Engineer: The target is a DUF2089 domain-containing protein.

Target sequence: MDWFITLEPEDQEFIKQLVMASGSLKQLAKIYAVSYPTVRLRLNKIIQKIGLHDQQGDDVFVTKVMQMVIDEKVSLAIAKELIQVYKEEKKKNA

Starting binder: SSREEAIERLLRSFARDLLAFYRAVSRSDEERFDAALDGDVDGGEAARFFKRELARFKRRLERILQ

Co-folded model of the target and the binder:
């Protein structure tokens, strides 16, 4: 089931506005006339909904690869490809 | 096949991976990552990558809206 269709229209609009604001939660707070903590909480709730819908849970491999990027041990380009290959293999075995 | 359907397809094709990435890279220091996206601090390679991907996605969305 497509996760985006199951989101409420307001959540879909929030994601669109976040993209149009180039990821700036300060700008988004101004648009919505609320505080930064309020828009951050809303974003976290949407991310949580996406996680539950995908049944991804706490994927240890993805988390570790992204931590290596943050630690500058692996480039982001390499991390993207590793995660993509991993997810394709996981779909085959699921 | 309306403009709304095109917007939905575009958001669907990109936003899941974008938000999952956002969660992963901001997990330990949300405020620092958010400030990096605002341009207030240097967020390193992860923030620059995320901003670059957002810019590409935003341009595609603008073409649909225009």
């Amino acid at each position: 089931m497509d996760w985006f269709i199951t989101l409420e229209p307001e959540d879909q609009e929030f994601i669109k506005q976040l993209v149009m604001a180039s990821g700036s939660l300060k700008q988004l707070a101004k648009i919505y006339a609320v505080s930064y903590p309020t828009v951050r909480l809303r974003l976290n709730k949407i991310i949580q909904k996406i996680g539950l819908h995908d049944q991804q849970g706490d994927d240890v491999f993805v988390t570790k690869v992204m931590q290596m990027v943050i630690d500058e041990k692996v480039s982001l380009a390499i991390a993207k490809e590793l995660i993509q290959v991993y997810k394709e293999e996981k779909k085959k075995n699921a | 096949s309306s403009r709304e359907e095109a917007i939905e397809r575009l958001l669907r094709s990109f936003a899941r991976d974008l938000l999952a990435f956002y969660r992963a890279v901001s997990r330990s220091d949300e405020e620092r990552f958010d400030a990096a996206l605002d341009g207030d601090v240097d967020g390193g390679e992860a923030a620059r990558f995320f901003k670059r991907e957002l810019a590409r996605f935003k341009r595609r969305l603008e073409r649909i809206l225009q």

Analyst: All structures and binding effects here are computed, and would need experiments to confirm them.

Engineer: Binder Lys58, in helix 3, rests on target Met20 and hydrogen-bonds to its backbone. Is Lys58→Tyr likely to strengthen binding?

Analyst: No, it is predicted to weaken it, so the starting design remains the parent, the best so far. No reliable binding arrangement emerges. A rigid ring probably cannot reach that backbone as lysine's flexible, amine-tipped chain does.

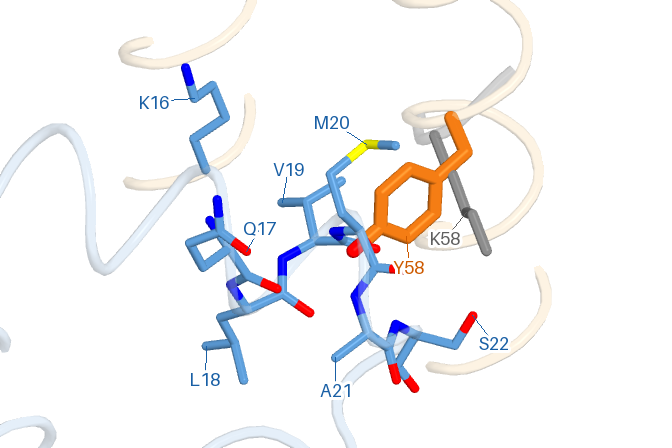
Lys58→Tyr overlaid on the parent's pose near target Val19, Met20 and Ser22, with the old side chain gray, the new one orange and target residues blue. In every panel, a dashed line is a polar contact in that particular model; the text goes by what most predictions agree on, which may be fewer bonds.

Engineer: Binder Glu8 lies against target Phe4, loop residue Arg27 grazes target Thr63, and Lys58 holds target Met20. Does Glu8→Lys + Arg27→Asn + Lys58→Ile improve binding, or is it a liability?

Analyst: It's a large predicted liability, and the binder cannot be placed with confidence. Isoleucine cannot supply lysine's hydrogen bond, which may contribute, but the three changes aren't separated.

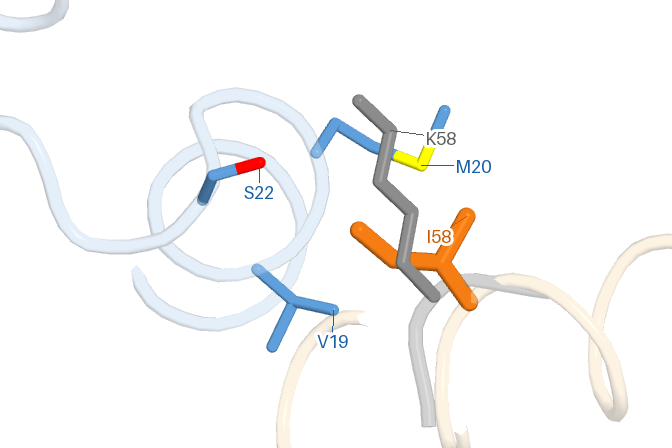
Lys58→Ile overlaid on the parent's pose, beside target Val19, Met20 and Ser22.

Engineer: Binder Ala46, in helix 3, has no consistent contact with the target. Would you tag Ala46→Pro as better, worse or a tie?

Analyst: Better, by prediction, and it becomes the parent. Pro46 sits against target Ile70. Elsewhere, binder Phe14 reaches target Leu18 and binder Arg23 pairs with target Asp58, while helix 2 loses some packing. Proline's ring may help by offering a small nonpolar surface and restricting the local backbone.

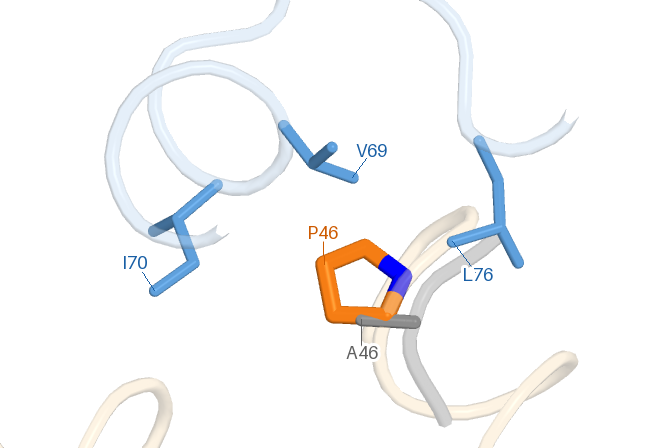
Ala46→Pro with target Val69, Ile70 and Leu76.

Engineer: Binder Arg12 forms a salt bridge with target Asp2 and lies on Trp3 and Phe4, while binder Phe57 skims target Val19. My colleague thinks Arg12→Leu + Phe57→His binds more poorly than the parent. Is that true?

Analyst: Yes, the prediction agrees, and it gives no dependable complex. Leucine cannot pair with the target's Asp2, a plausible cost, though the more polar ring at binder position 57 could also matter.

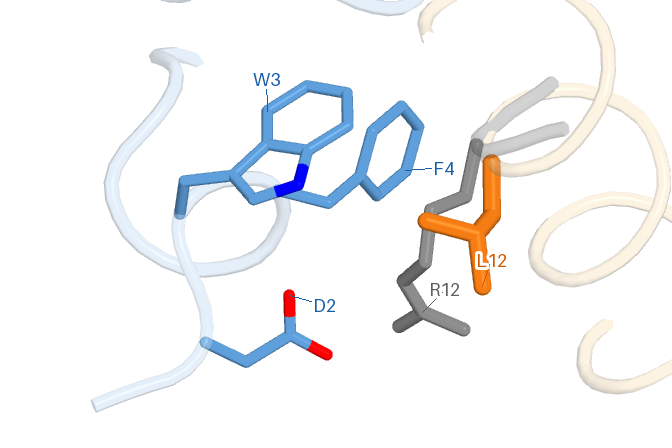
Arg12→Leu overlaid on the parent's pose, beside target Asp2, Trp3 and Phe4.

Engineer: Binder Leu11 nestles among target Phe4, Ile15 and Lys16. Binder Glu30 pairs with target Arg40 and hydrogen-bonds to Asn44. Should I expect Leu11→Trp + Glu30→Asn to leave binding intact, or alter it?

Analyst: Expect it to become much weaker. The new contacts are too uncertain to describe. Tryptophan may crowd a site that fits leucine, and asparagine lacks the charge for the salt bridge. Either could be responsible.

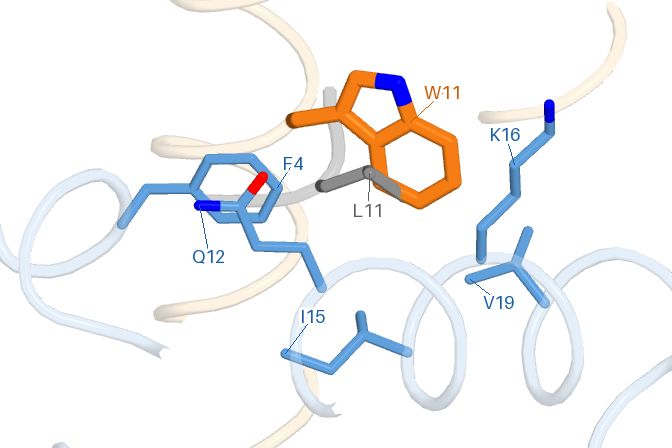
Leu11→Trp among target Phe4, Ile15 and Lys16.

Engineer: Binder Glu45, in helix 3, makes no lasting target contact. Is Glu45→Pro likely to strengthen binding?

Analyst: No, it is predicted to be about neutral, so the parent stays. Pro45 only brushes target Ile70, and binder Phe14 leaves target Leu18. Proline's benefit next door seems to depend on its exact placement.

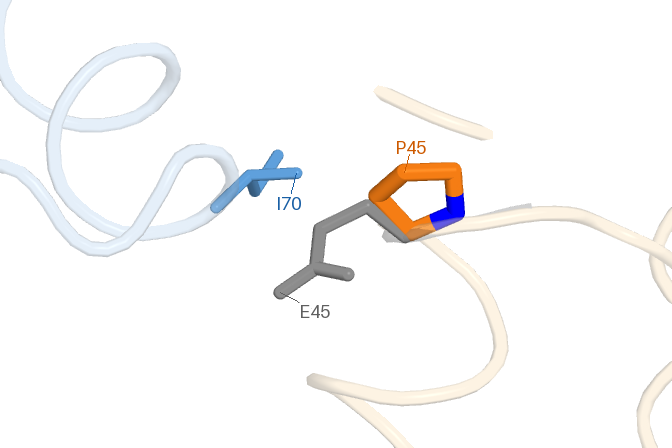
Glu45→Pro near target Ile70, with the parent overlaid on the variant's pose.

Engineer: Binder Leu37, in helix 2, just reaches target Gly23. Does Leu37→Phe improve binding, or is it a liability?

Analyst: It's a predicted liability. Phe37 makes fuller contact with that glycine, but binder Phe14 loses target Ile15 and Leu18, and binder Glu30 loses its hydrogen bond to target Asn44. Accommodating the larger ring against this loop may pull other parts of the interface apart.

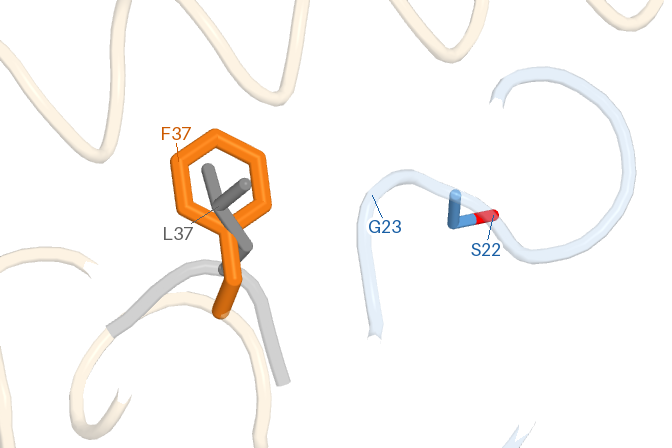
Leu37→Phe beside target Ser22 and Gly23.

Engineer: Binder Glu30 and Asp34 both form salt bridges with target Arg40, and hydrogen-bond to target Asn44 and Tyr36 respectively. Is Glu30→Asp + Asp34→Glu better, worse or a tie?

Analyst: Worse, as computed, with no trustworthy placement of the binder. Both charges survive, but one side chain shortens and the other lengthens. That suggests reach matters as well as charge, since hydrogen bonds tolerate only a narrow range of distances.

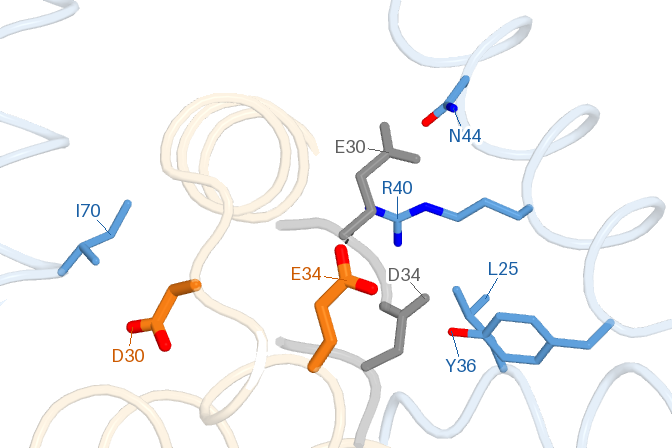
Glu30→Asp + Asp34→Glu with target Leu25, Tyr36, Arg40 and Asn44.

Engineer: Binder Ala15, in helix 1, touches target Trp3. My colleague expects Ala15→Tyr to bind more poorly than the parent. Do you agree?

Analyst: Yes, predicted binding is weaker. Tyr15 reaches target Trp3, Ile15, Ile46 and Ile50, yet binder Leu11, Tyr22 and Lys58 lose their respective contacts with target Lys16, Leu43 and Ser22. The ring may act as a wedge where alanine lets the helix sit close.

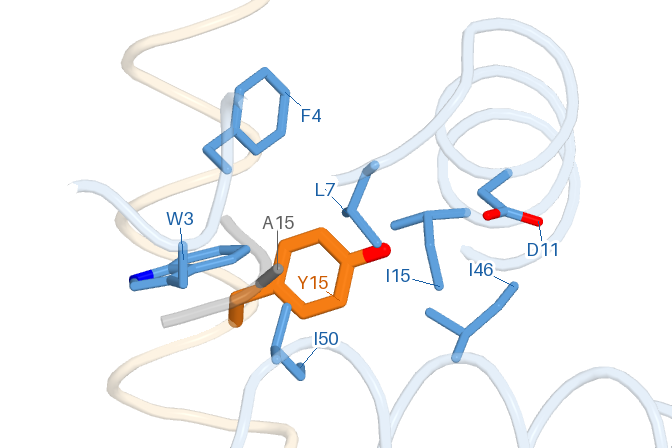
Ala15→Tyr among target Trp3, Ile15, Ile46 and Ile50.

Engineer: Binder Asp38, in helix 2, hydrogen-bonds to target Ser24 and lies against Lys26. Will Asp38→Trp leave binding intact, or alter it?

Analyst: It is predicted to alter it greatly for the worse, leaving the binder's position unresolved. A small acid suits a spot beside a hydroxyl and a lysine, and a bulky, uncharged indole probably fits it poorly.

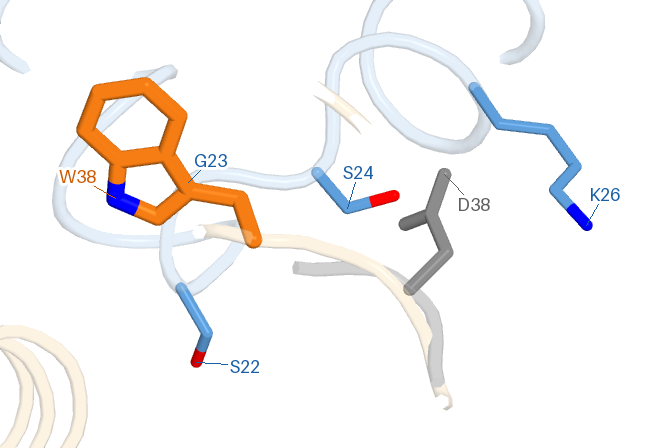
Asp38→Trp overlaid on the parent's pose, near target Ser24 and Lys26.

Engineer: Binder Leu61, in helix 3, covers target Val19 and Met20. Is Leu61→Gln likely to strengthen binding?

Analyst: No, the model points to weaker binding. Gln61 hardly reaches target Met20, and helix 1 trades several contacts, with binder Phe14 losing target Ile15 and Leu18. A polar amide is probably a poor substitute for leucine on this greasy patch.

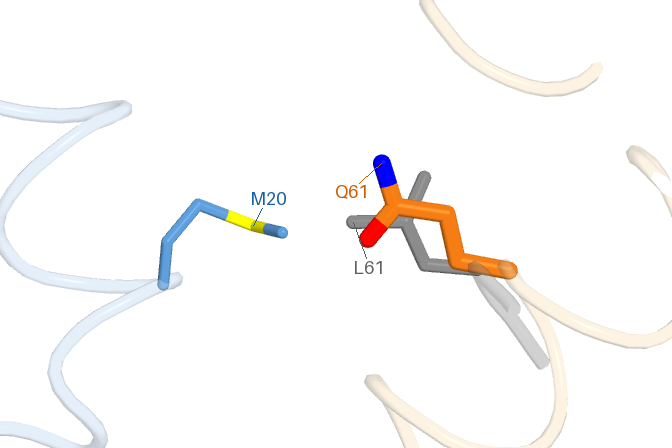
Leu61→Gln beside target Met20, with the parent overlaid on the variant's pose.

Engineer: Binder Ser26, in a loop, grazes target Arg40, and binder Glu31 leans on target Tyr36. Is Ser26→Thr + Glu31→Asp an improvement or a liability?

Analyst: Neither; predicted binding is about the same, and the parent is kept. Thr26 has no stable contact, while Asp31 hydrogen-bonds to target Tyr36. These conservative changes may each matter little, or may offset one another.

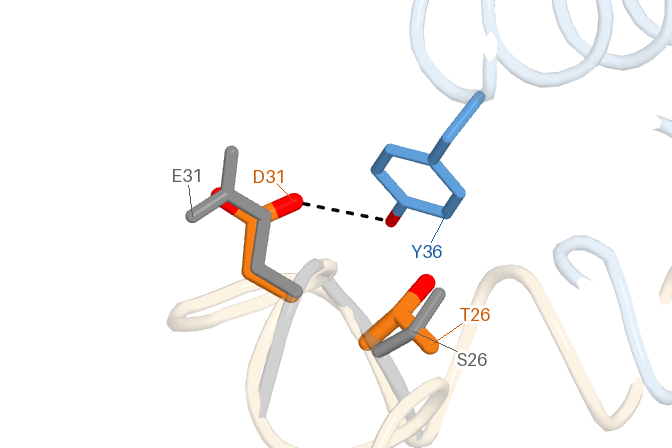
Ser26→Thr + Glu31→Asp with target Tyr36, the parent overlaid on the variant's pose.

Engineer: Binder Asp38 engages target Ser24 and Lys26, whereas binder Phe49 has no steady partner in this parent. How would you tag Asp38→Thr + Phe49→Ile: better, worse or tie?

Analyst: Much worse in the prediction, with no convincing complex. Threonine, like tryptophan earlier, removes the acid near the target's Lys26, hinting that charge matters there. Losing the ring at binder position 49 may also contribute.

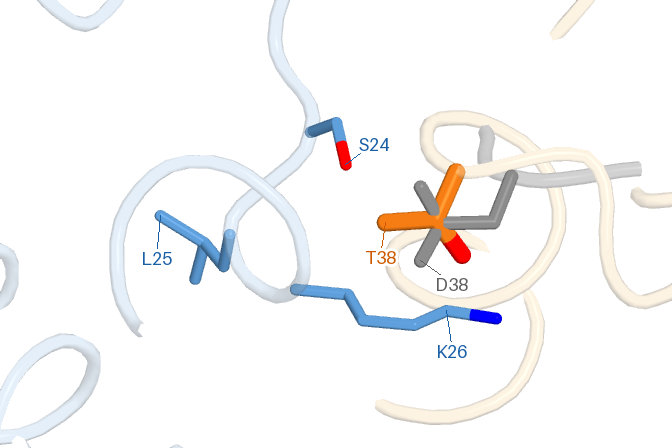
Asp38→Thr overlaid on the parent's pose, beside target Ser24, Leu25 and Lys26.

Engineer: Binder Glu8 touches target Phe4, close to the like-charged Asp2. Binder Asp34 bonds to target Tyr36 and Arg40, and binder Lys58 to target Met20 and Ser22. My colleague suspects Glu8→Arg + Asp34→Pro + Lys58→Arg weakens binding. What is your opinion?

Analyst: It is predicted to bind more strongly, and all three changes enter the parent. Arg8 lies along target Phe4 and Ile5. Pro34 rests against target Arg40 without aspartate's polar bonds, and Arg58 keeps both hydrogen bonds while adding contact with target Val19. Elsewhere, binder Arg23 pairs with target Asp54, and binder Tyr22 leaves target Arg40 and Leu43. Relieving repulsion near the target's Asp2 may help, but no single change can take the credit.

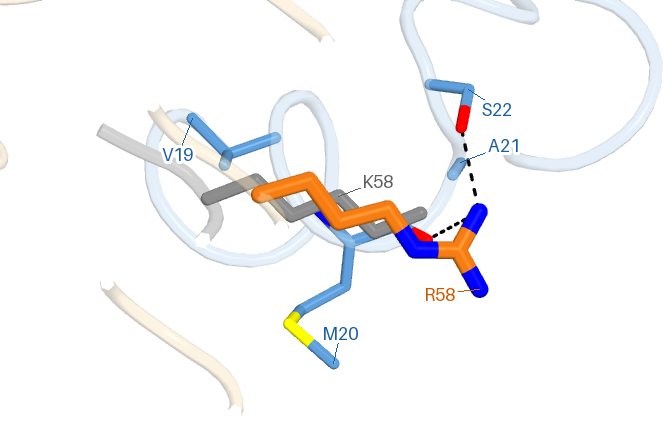
Lys58→Arg with target Val19, Met20 and Ser22.

Engineer: Binder Leu19, in helix 1, now contacts target Ile50, Gly51 and Asp54, while binder Arg58 holds target Val19, Met20 and Ser22. Should I expect Leu19→His + Arg58→Lys to leave binding intact, or alter it?

Analyst: Expect a large improvement; this becomes the parent. His19 meets target Ile50, Gly51 and Gln55, and Lys58 retains the hydrogen bonds to the target's Met20 backbone and Ser22. Binder Arg16 takes over the salt bridge to target Asp54, and binder Tyr22 hydrogen-bonds to target Gln48. Histidine may suit this boundary between nonpolar and polar surface, although its effect isn't separated from lysine's return.

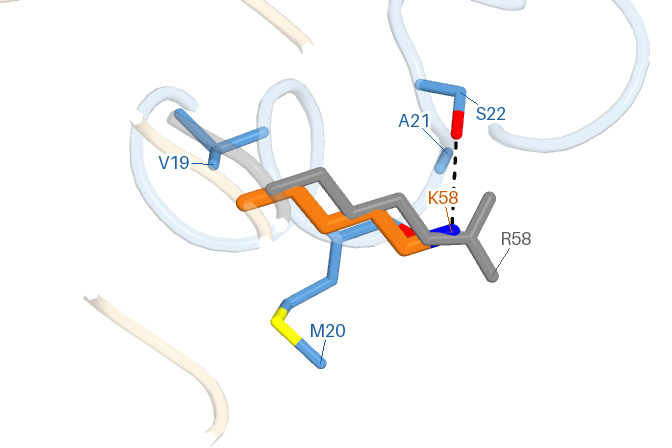
Arg58→Lys with target Val19, Met20 and Ser22.

Engineer: Binder Glu53, in helix 3, forms a salt bridge with target Lys80. Is Glu53→Asp likely to strengthen binding?

Analyst: No, computed binding weakens. Asp53 has no persistent target contact, and binder Tyr22 loses its bond to target Gln48. Aspartate is one methylene shorter, probably too short to hold the lysine.

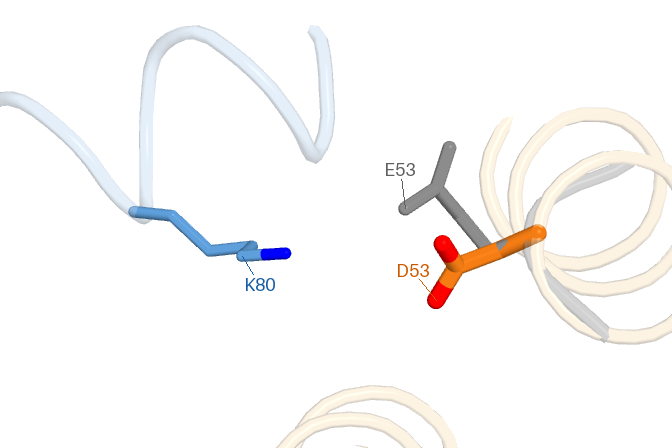
Glu53→Asp with target Lys80.

Engineer: Binder His19 sits against target Ile50, Gly51 and Gln55, and binder loop residue Asp40 hydrogen-bonds to target Tyr36. Does His19→Leu + Asp40→Glu improve binding, or is it a liability?

Analyst: It's a severe predicted liability, and the binder shifts on the target. Leu19 only skims target Leu18, Leu43, Ile47 and Ile50, while Glu40 pairs with target Lys26. Binder Arg16 loses its bridge to target Asp54. This fits a preference for histidine at position 19, but the longer acid could also be drawing the binder out of place.

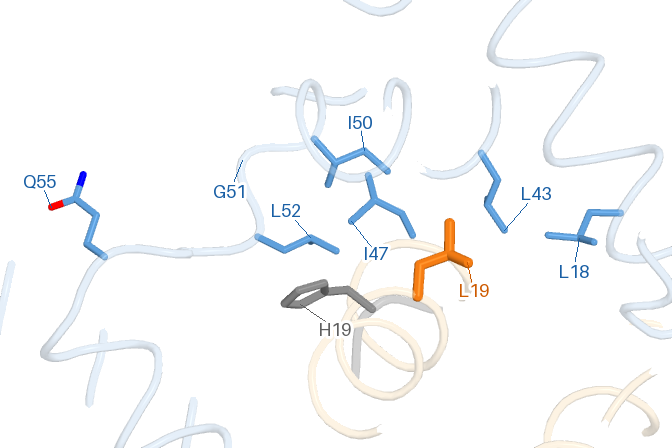
His19→Leu with target Leu18, Leu43, Ile47, Ile50, Gly51 and Gln55.

Engineer: Binder Pro34 touches target Arg40 and Asn44, and binder Pro46 now touches target Leu76. Is Pro34→Glu + Pro46→Glu better, worse or a tie?

Analyst: Far worse, by prediction. Glu34 forms a salt bridge with target Arg40 and Glu46 hydrogen-bonds to the target's Leu76 backbone, so the local contacts don't explain the drop. Farther away, binder Leu18, Tyr22 and Arg23 lose target Leu18, Gln48 and Met66 respectively. One or both prolines may maintain a backbone shape that supports those contacts.

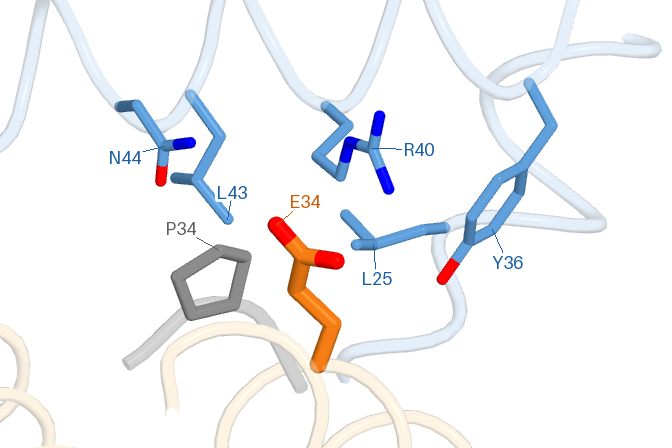
Pro34→Glu with target Leu25, Arg40 and Asn44.

Engineer: Which design is best overall?

Analyst: The one carrying Glu8→Arg + Leu19→His + Asp34→Pro + Ala46→Pro, with position 58 back at lysine. It is predicted to bind far better than the start, and its interface is modelled with confidence.

Its sequence: SSREEAIRRLLRSFARDLHAFYRAVSRSDEERFPAALDGDVDGGEPARFFKRELARFKRRLERILQ

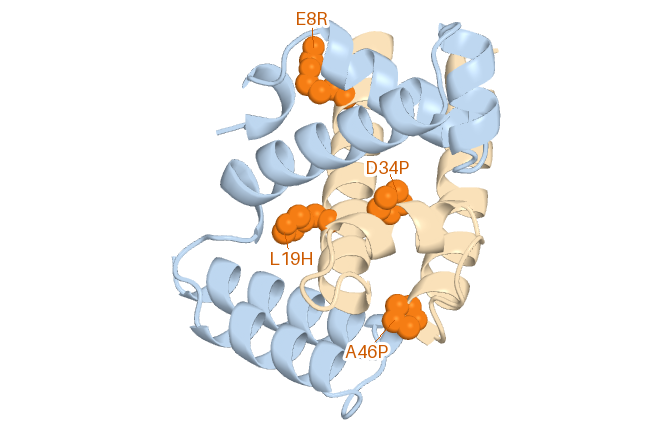
The final complex, with the target pale blue, the binder pale orange and side chains that differ from the start as orange spheres.

Engineer: What does this target want from a binder?

Analyst: On helix 1, the predictions favor nonpolar Leu11, Phe14, Leu18 and a small Ala15 against the target's Phe4, Ile15, Leu18, Ile47 and Ile50. Around them, binder Arg12 and Arg16 pair with target Asp2 and Asp54, binder Arg8 covers target Phe4, and the polar rings of binder His19 and Tyr22 meet target Gln55 and Gln48.

Around helix 2, they favor acids, with binder Glu31 facing target Arg40, and binder Asp38 and Asp40 bonding to target Tyr36. On helix 3, they favor leucines at 54, 61 and 65 over the target's Val19 and Met20 patch, a flexible hydrogen-bond donor at 58, and glutamate's reach at 53 toward target Lys80. Proline is favored at binder position 46, the only gain isolated to one change; Arg8, His19 and Pro34 are supported only in combinations.

The predictions argue against large rings at binder positions 15, 37, 38 and 58, a polar amide at 61 and a shorter acid at 53. They also warn against gaining a local contact at the expense of the wider interface.